Substitutions in a minibinder against a Neisseria DUF4878 domain-containing protein

The target, a DUF4878 domain-containing protein from Neisseria, is modelled with this sequence: MRILSKSLSTLAVMMLVACSGHSPEDTAKDFTQKSYEGDAEAVIAMIHFPDQEKNKPGVEDMLNGKVKAAVSQQKAYADEYGGIDEISADPAVISGENNDAAQVEVHIRFKQGETKDDNVRLIKTDDGWKVRL

The starting design is an 80-residue minibinder: DEEEYKEMKEKLDKYIEIAKNNEDDEEKIKEFFKNISDLLVEYAKKGGKEIVAAIWRILGQALPKGFEPFLLSDFFFFNQ

The two are predicted to dock like this:
């Protein structure tokens, strides 16, 4: 019976992922990369969606449409220049009474040489840093 | 272009009017946000950055102050 050893390996991998901590800089870079890749589902998962907004009719659908529209245009832009070559981030500017707000400047180089700077706003939640729209 | 803006605005104004006339109808309000979502996606796929930005501007002007500041926040990725 070799099923138990495979189950233990799967559990260890999930525990490693659960223990990963992301700085606001890492979150901003991940958000930017997924946005220019057009990965709307990944981007939506990184956005802070307050519980009181989730209960309002149609708000989730609107957020989905907002993100899908944005990443579609960002992917088209990146594809025009051959895709992302490199992403870097400046140190976060931390603010708020509880040091729970951040702004991160992200610098993107595309493979054809075009560059772009984006500013990402974040808020620290119980689940880590999330993008604040 | 001006013709696409006019077509967008006619649809958007109709959606807003229906929502304002049905403020207490959760199904109509849910349909309103779905229609706005579909409109945003349609014009974003056409490369209409200015038209997408105009949709948000019109919504911010037409909806009550304090209505969903989460949804009406700055679309940094649309307006760069």

The site centres on a helical stretch of the target that includes Met62, Leu63, Gly65, Lys66, Ala69 and Gln73, with loop residues such as Phe49, Pro57 and Leu133 also exposed to the binder. All structures and binding outcomes here are computed predictions, with no measurements behind them. Each step is made on the current lead and compared with it. The first lead is the starting design, which cannot be placed reliably on the target.

Step 1 makes K30Q in the binder's second helix, removing a positive charge that has no established partner. The predicted verdict on K30Q is reduced binding. The variant cannot be placed reliably either, so contacts offer no explanation, and the lead is unchanged.

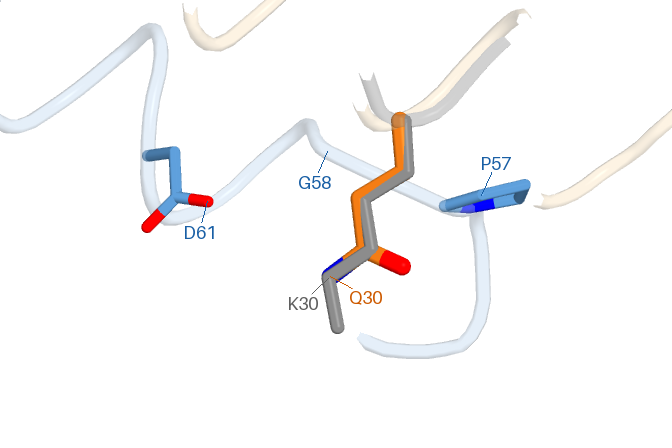
K30Q with target Pro57, Gly58 and Asp61; in close-ups the old side chain is gray, the new one orange and the target's residues blue. Each close-up shows one of several predicted models, with close polar atoms joined by dashes; the discussion ignores those that don't recur across predictions.

Step 2 combines F70L and F78Y, altering two loop phenylalanines whose contacts are undefined. The expected effect on affinity is detrimental. No dependable arrangement emerges to show why, and the pair is dropped.

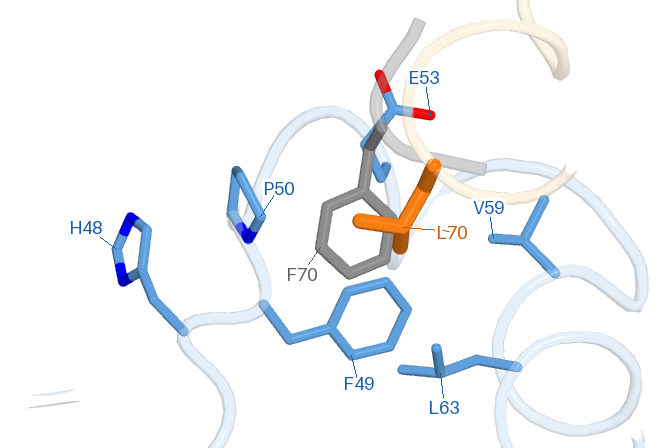
F70L with target residues including Phe49, Pro50, Val59 and Leu63.

Step 3 pairs K30L in the second helix with L71Y in the loop, neither position having known contacts. Owing to these substitutions, the modelled complex weakens. Its geometry stays uncertain, so the cost cannot be assigned to the lost charge or the added ring. Neither is kept.

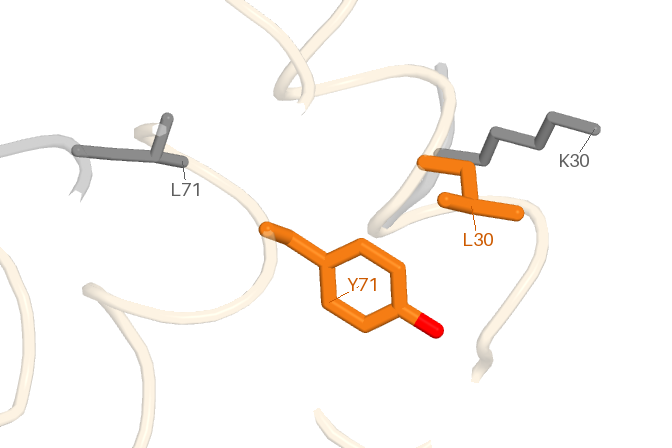
L71Y and K30L, with the old binder laid onto the new pose and no target residue near enough to draw.

Step 4 introduces G47A and D74Y at two loop positions without assigned partners. For this variant, the predicted strength of binding shrinks. Replacing glycine restricts the backbone and replacing aspartate removes a charge, but the model is too uncertain to implicate either. The lead stands.

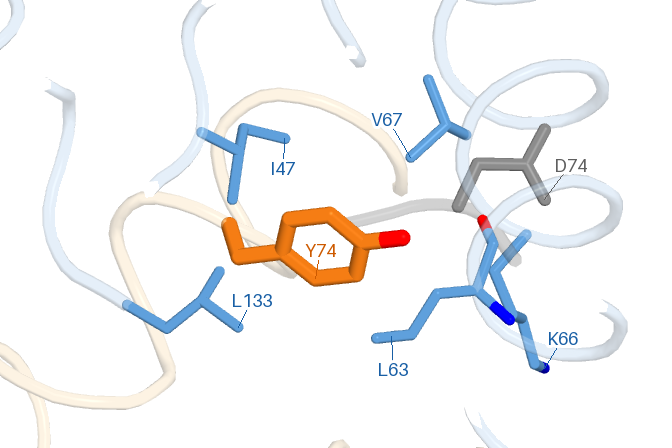
D74Y with target Ile47, Leu63, Lys66, Val67 and Leu133, the old binder laid onto the new pose.

In step 5 the binder is changed by F78Y alone, adding a hydroxyl to a ring with no defined contacts. What follows for predicted binding is essentially no net effect. Tyr78 makes no consistent contact with the target and is not adopted. Its neutrality suggests that the loss in step 2 comes from F70L, alone or in combination.

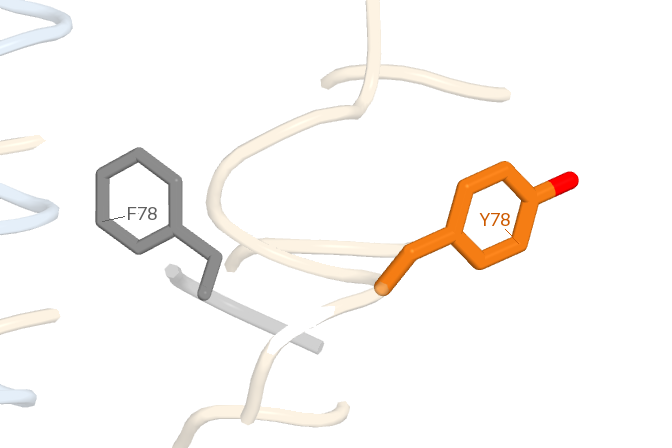
F78Y, with the old binder laid onto the new pose and no target residue within drawing range.

Step 6 makes E26A and S37F, both at second-helix positions whose partners are unresolved. Against the target, the variant shows a computed loss in affinity. It finds no settled position, leaving the cause open, and is discarded.

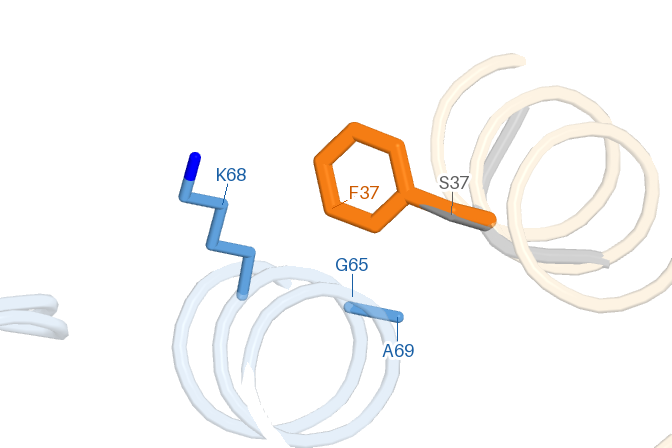
S37F with target Gly65, Lys68 and Ala69, the old binder laid onto the new pose.

Step 7 adds two charges, through S37R in the second helix and F77E in the terminal loop, again without known prior contacts. The predicted verdict on the pair is reduced binding. The docking remains too doubtful to supply a reason, and the lead stays.

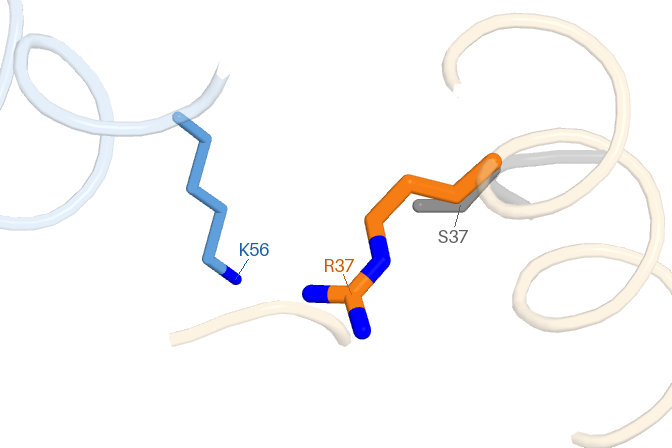
S37R with target Lys56, the old binder laid onto the new pose.

Step 8 trims an aromatic side chain with F33L and reverses a charge with K45E, at second-helix positions lacking defined contacts. The expected effect on affinity is detrimental. There is no reliable interface to interpret, and neither substitution is carried forward.

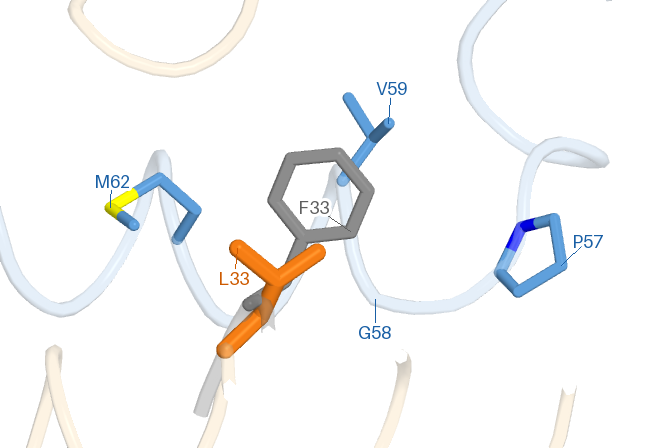
F33L with target Pro57, Gly58, Val59 and Met62.

Step 9 makes L63N, replacing a leucine of unknown contacts in the loop after the binder's third helix. Owing to L63N, the modelled complex strengthens. The binder now takes a well-defined position, although its Asn63 has no lasting contact with the target. The benefit is therefore probably indirect: asparagine may favor a useful turn, or remove an awkwardly exposed hydrophobic group. This variant becomes the current lead.

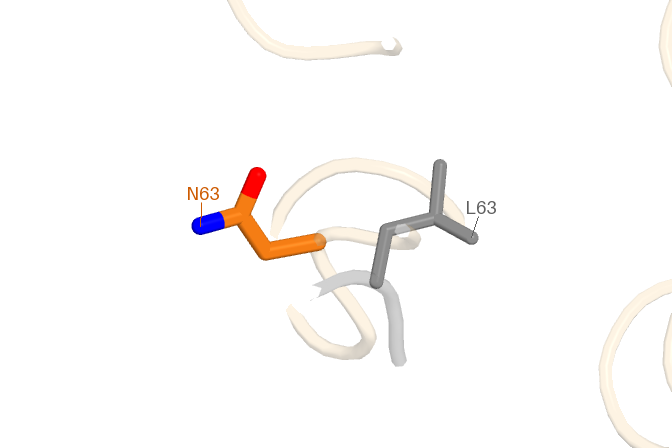
L63N, with no target residue close enough to be drawn.

Step 10 combines K49D and G60L in the third helix. Binder Lys49 only grazes target Gln73, and Gly60 has no regular partner. For this variant, the predicted strength of binding shrinks. The defined placement is lost, which such sparse contacts do not readily explain; the charge reversal or added bulk might disturb the helix. Both are dropped.

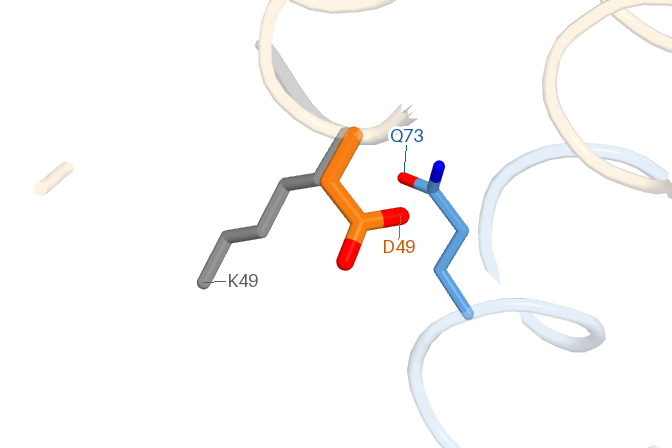
K49D with target Gln73, the variant laid onto the earlier design's pose.

In step 11 the binder is changed by E26Y and S37N. Its Glu26 rests against target Pro57, while Ser37 hydrogen-bonds to the backbone of target Asp61 and Gly65. What follows for predicted binding is severe impairment. The variant no longer docks reliably and is rejected. Asparagine may be too large for so close an approach to the backbone, though Tyr26 could also contribute.

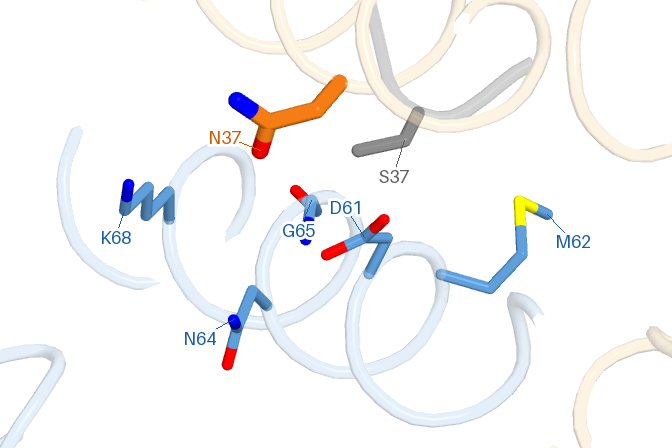
S37N with target residues including Asp61, Met62 and Gly65.

Step 12 pairs S37T, at the same backbone-binding serine, with G48R, at a loop glycine that brushes target Gln73. Against the target, the variant shows a large computed loss in affinity. Its placement becomes uncertain, and the lead is retained. Threonine preserves the hydroxyl, so its extra methyl group may crowd the site, or the loop may need glycine's flexibility.

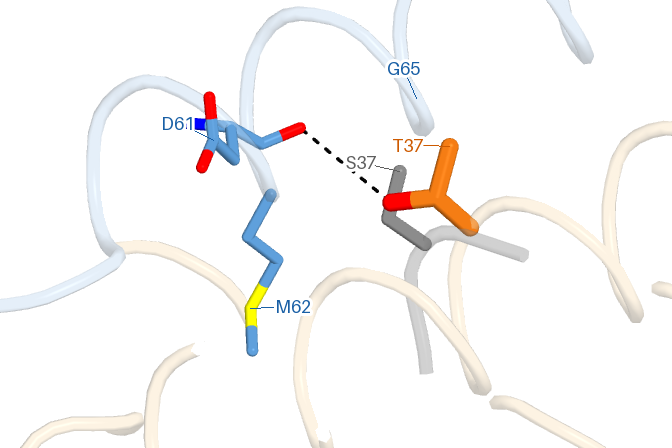
S37T with target Asp61, Met62 and Gly65.

Step 13 makes L40Y and F70V. Binder Leu40, in the second helix, lies against target Met62. Binder Phe70 contacts target Phe49, Val59, Met62 and Leu63, and its backbone hydrogen-bonds to Lys66. The predicted verdict is sharply reduced binding. No clear arrangement survives, and the pair is discarded. Valine probably covers too little of this hydrophobic patch, and tyrosine may overfill position 40, but the effects are not separated.

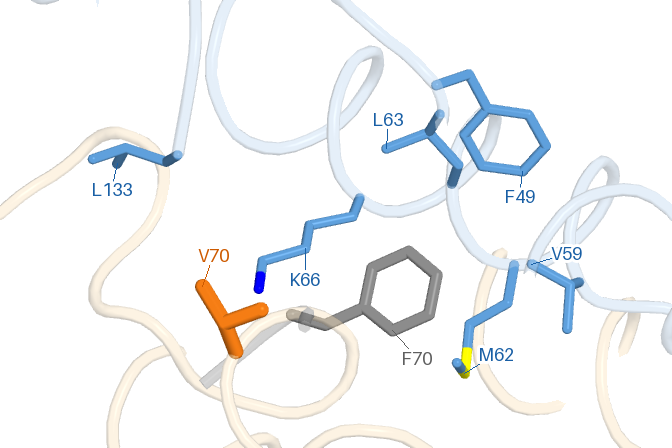
F70V with target residues including Phe49, Val59, Met62 and Leu63.

Step 14 introduces F33Y and L72K. Binder Phe33 sits against target Gly58, Val59 and Met62, whereas Leu72 in the loop has no stable contact. The expected effect on affinity is beneficial. Tyr33 keeps the same partners, Lys72 gains none, and binder Trp56 loses its contact with Met62. These contacts do not explain the gain, which could arise from either substitution. Both join L63N in the current lead.

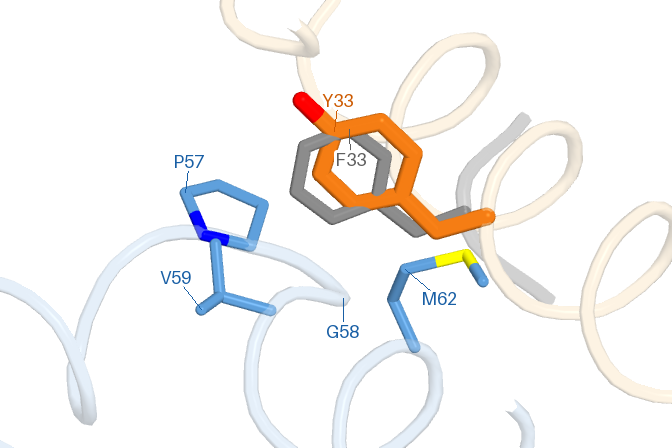
F33Y with target Pro57, Gly58, Val59 and Met62.

Step 15 makes G66S and E68P at binder loop positions that do not consistently touch the target. Owing to this pair, the modelled complex strengthens greatly. Pro68 now lies against target Val59 and Met62, while Ser66 remains without a steady partner. The binder also shifts, so that its Leu40 meets target Gly65, Lys49 settles against Gln73, and Trp56 regains Met62. In exchange, binder Val41 leaves Gly65, and Phe70 loses both its Met62 contact and its backbone hydrogen bond to Lys66.

Proline plausibly supplies a nonpolar surface suited to the target's valine and methionine, and both substitutions may stiffen the loop, lowering the cost of ordering it. Neither is tested alone, and both pass into the current lead.

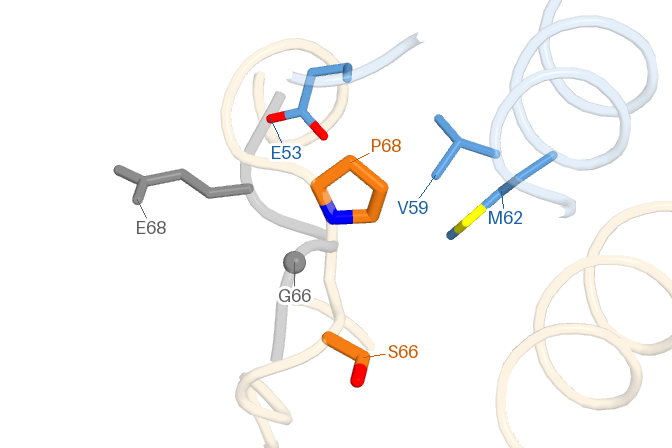
E68P and G66S with target Glu53, Val59 and Met62, the old binder laid onto the new pose.

Step 16 combines S37L and L40I. Binder Ser37 still bonds to the backbone of target Asp61 and Gly65, and Leu40 contacts target Gly65 and Lys66. For this variant, the predicted strength of binding shrinks drastically. It has no dependable placement and is not kept. Leucine cannot make serine's side-chain hydrogen bonds, and isoleucine branches nearer the backbone, so either could spoil the fit between the helices.

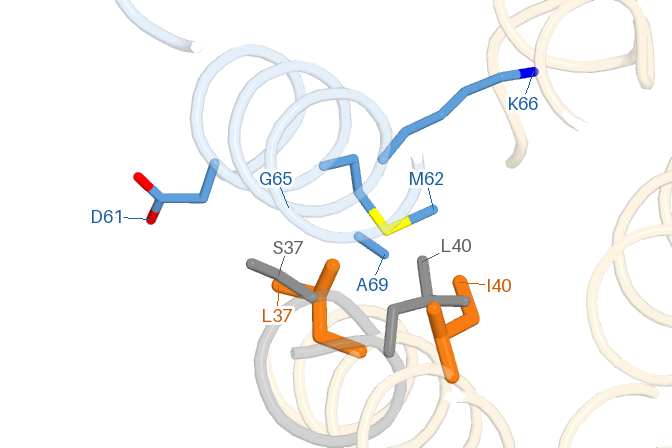
S37L and L40I with target Asp61, Met62, Gly65, Lys66 and Ala69.

In step 17 the binder is changed by L40E alone, replacing the leucine that lies against target Gly65 and Lys66. What follows for predicted binding is severe impairment. The defined interface disappears, and the lead stands. Although a nearby lysine might seem to invite an acid, the likelier reading is that this close packing needs a nonpolar side chain and penalizes a buried charge.

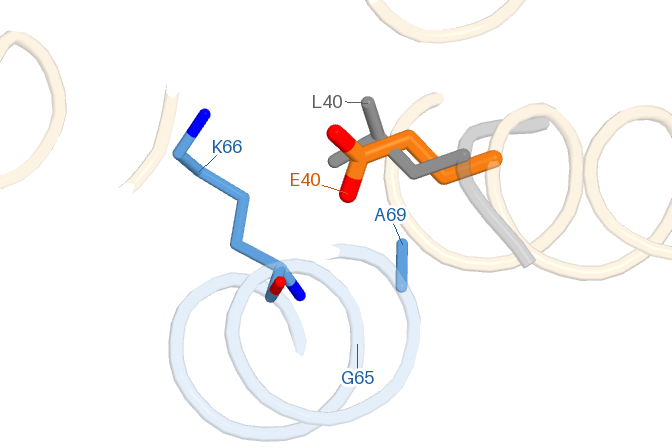
L40E with target Gly65, Lys66 and Ala69.

Step 18 makes L71F. Binder Leu71 nestles against target Met62 and Leu63, and its backbone hydrogen-bonds to Lys66. Against the target, the variant shows a large computed loss in affinity. It cannot be positioned with confidence and is rejected. Since phenylalanine is also hydrophobic, shape is the probable cause: the rigid ring may not fit and may displace the bonded backbone.

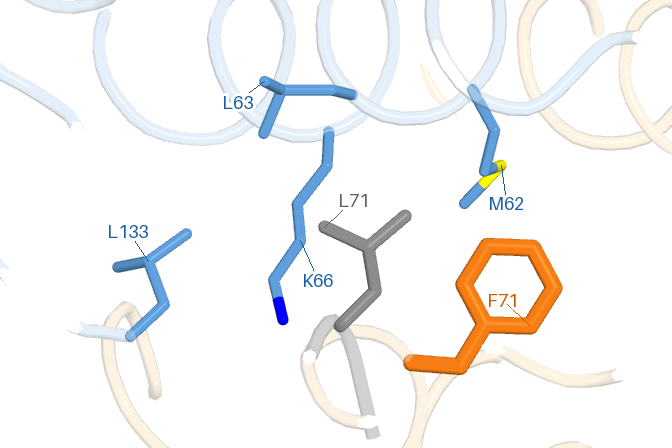
L71F with target Met62, Leu63, Lys66 and Leu133.

The best design overall is the lead from step 15, carrying F33Y, L63N, G66S, E68P and L72K. It has a confidently modelled interface and is predicted to bind far better than the starting design.

Its sequence is: DEEEYKEMKEKLDKYIEIAKNNEDDEEKIKEFYKNISDLLVEYAKKGGKEIVAAIWRILGQANPKSFPPFLKSDFFFFNQ

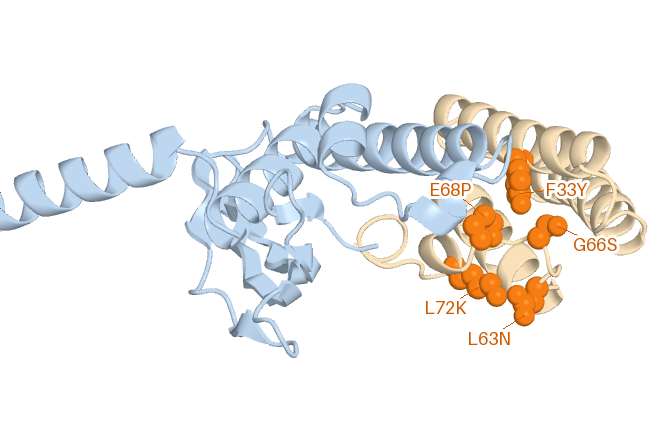
The whole final complex, with the target pale blue, the binder pale orange and side chains that differ from the start as orange spheres.

The predictions favor a binder that surrounds target Val59, Met62 and Leu63 with nonpolar surface, supplied here by Tyr33, Ile36, Trp56, Phe67, Pro68, Phe70 and Leu71. Binder Phe70 also reaches target Phe49 and Pro50. The aromatic tail from Phe75 to Phe78 extends the interface to target Phe31, Lys66, Ala70, Gln74 and Leu133. The backbone of binder Leu71 and Ser73 hydrogen-bonds to target Lys66, and that of Phe76 to Gln74.

Beside target Gly65, the models favor a small hydrogen-bonding serine at binder position 37 and leucine at 40. In the binder's loop they favor asparagine at 63, serine and proline together at 66 and 68, leucine at 71 and probably phenylalanine at 70. The clearest things to avoid are an acid at 40 and an aromatic ring at 71. Larger residues at 37 and smaller ones at 70 also appear unfavorable, although that evidence comes only from paired substitutions.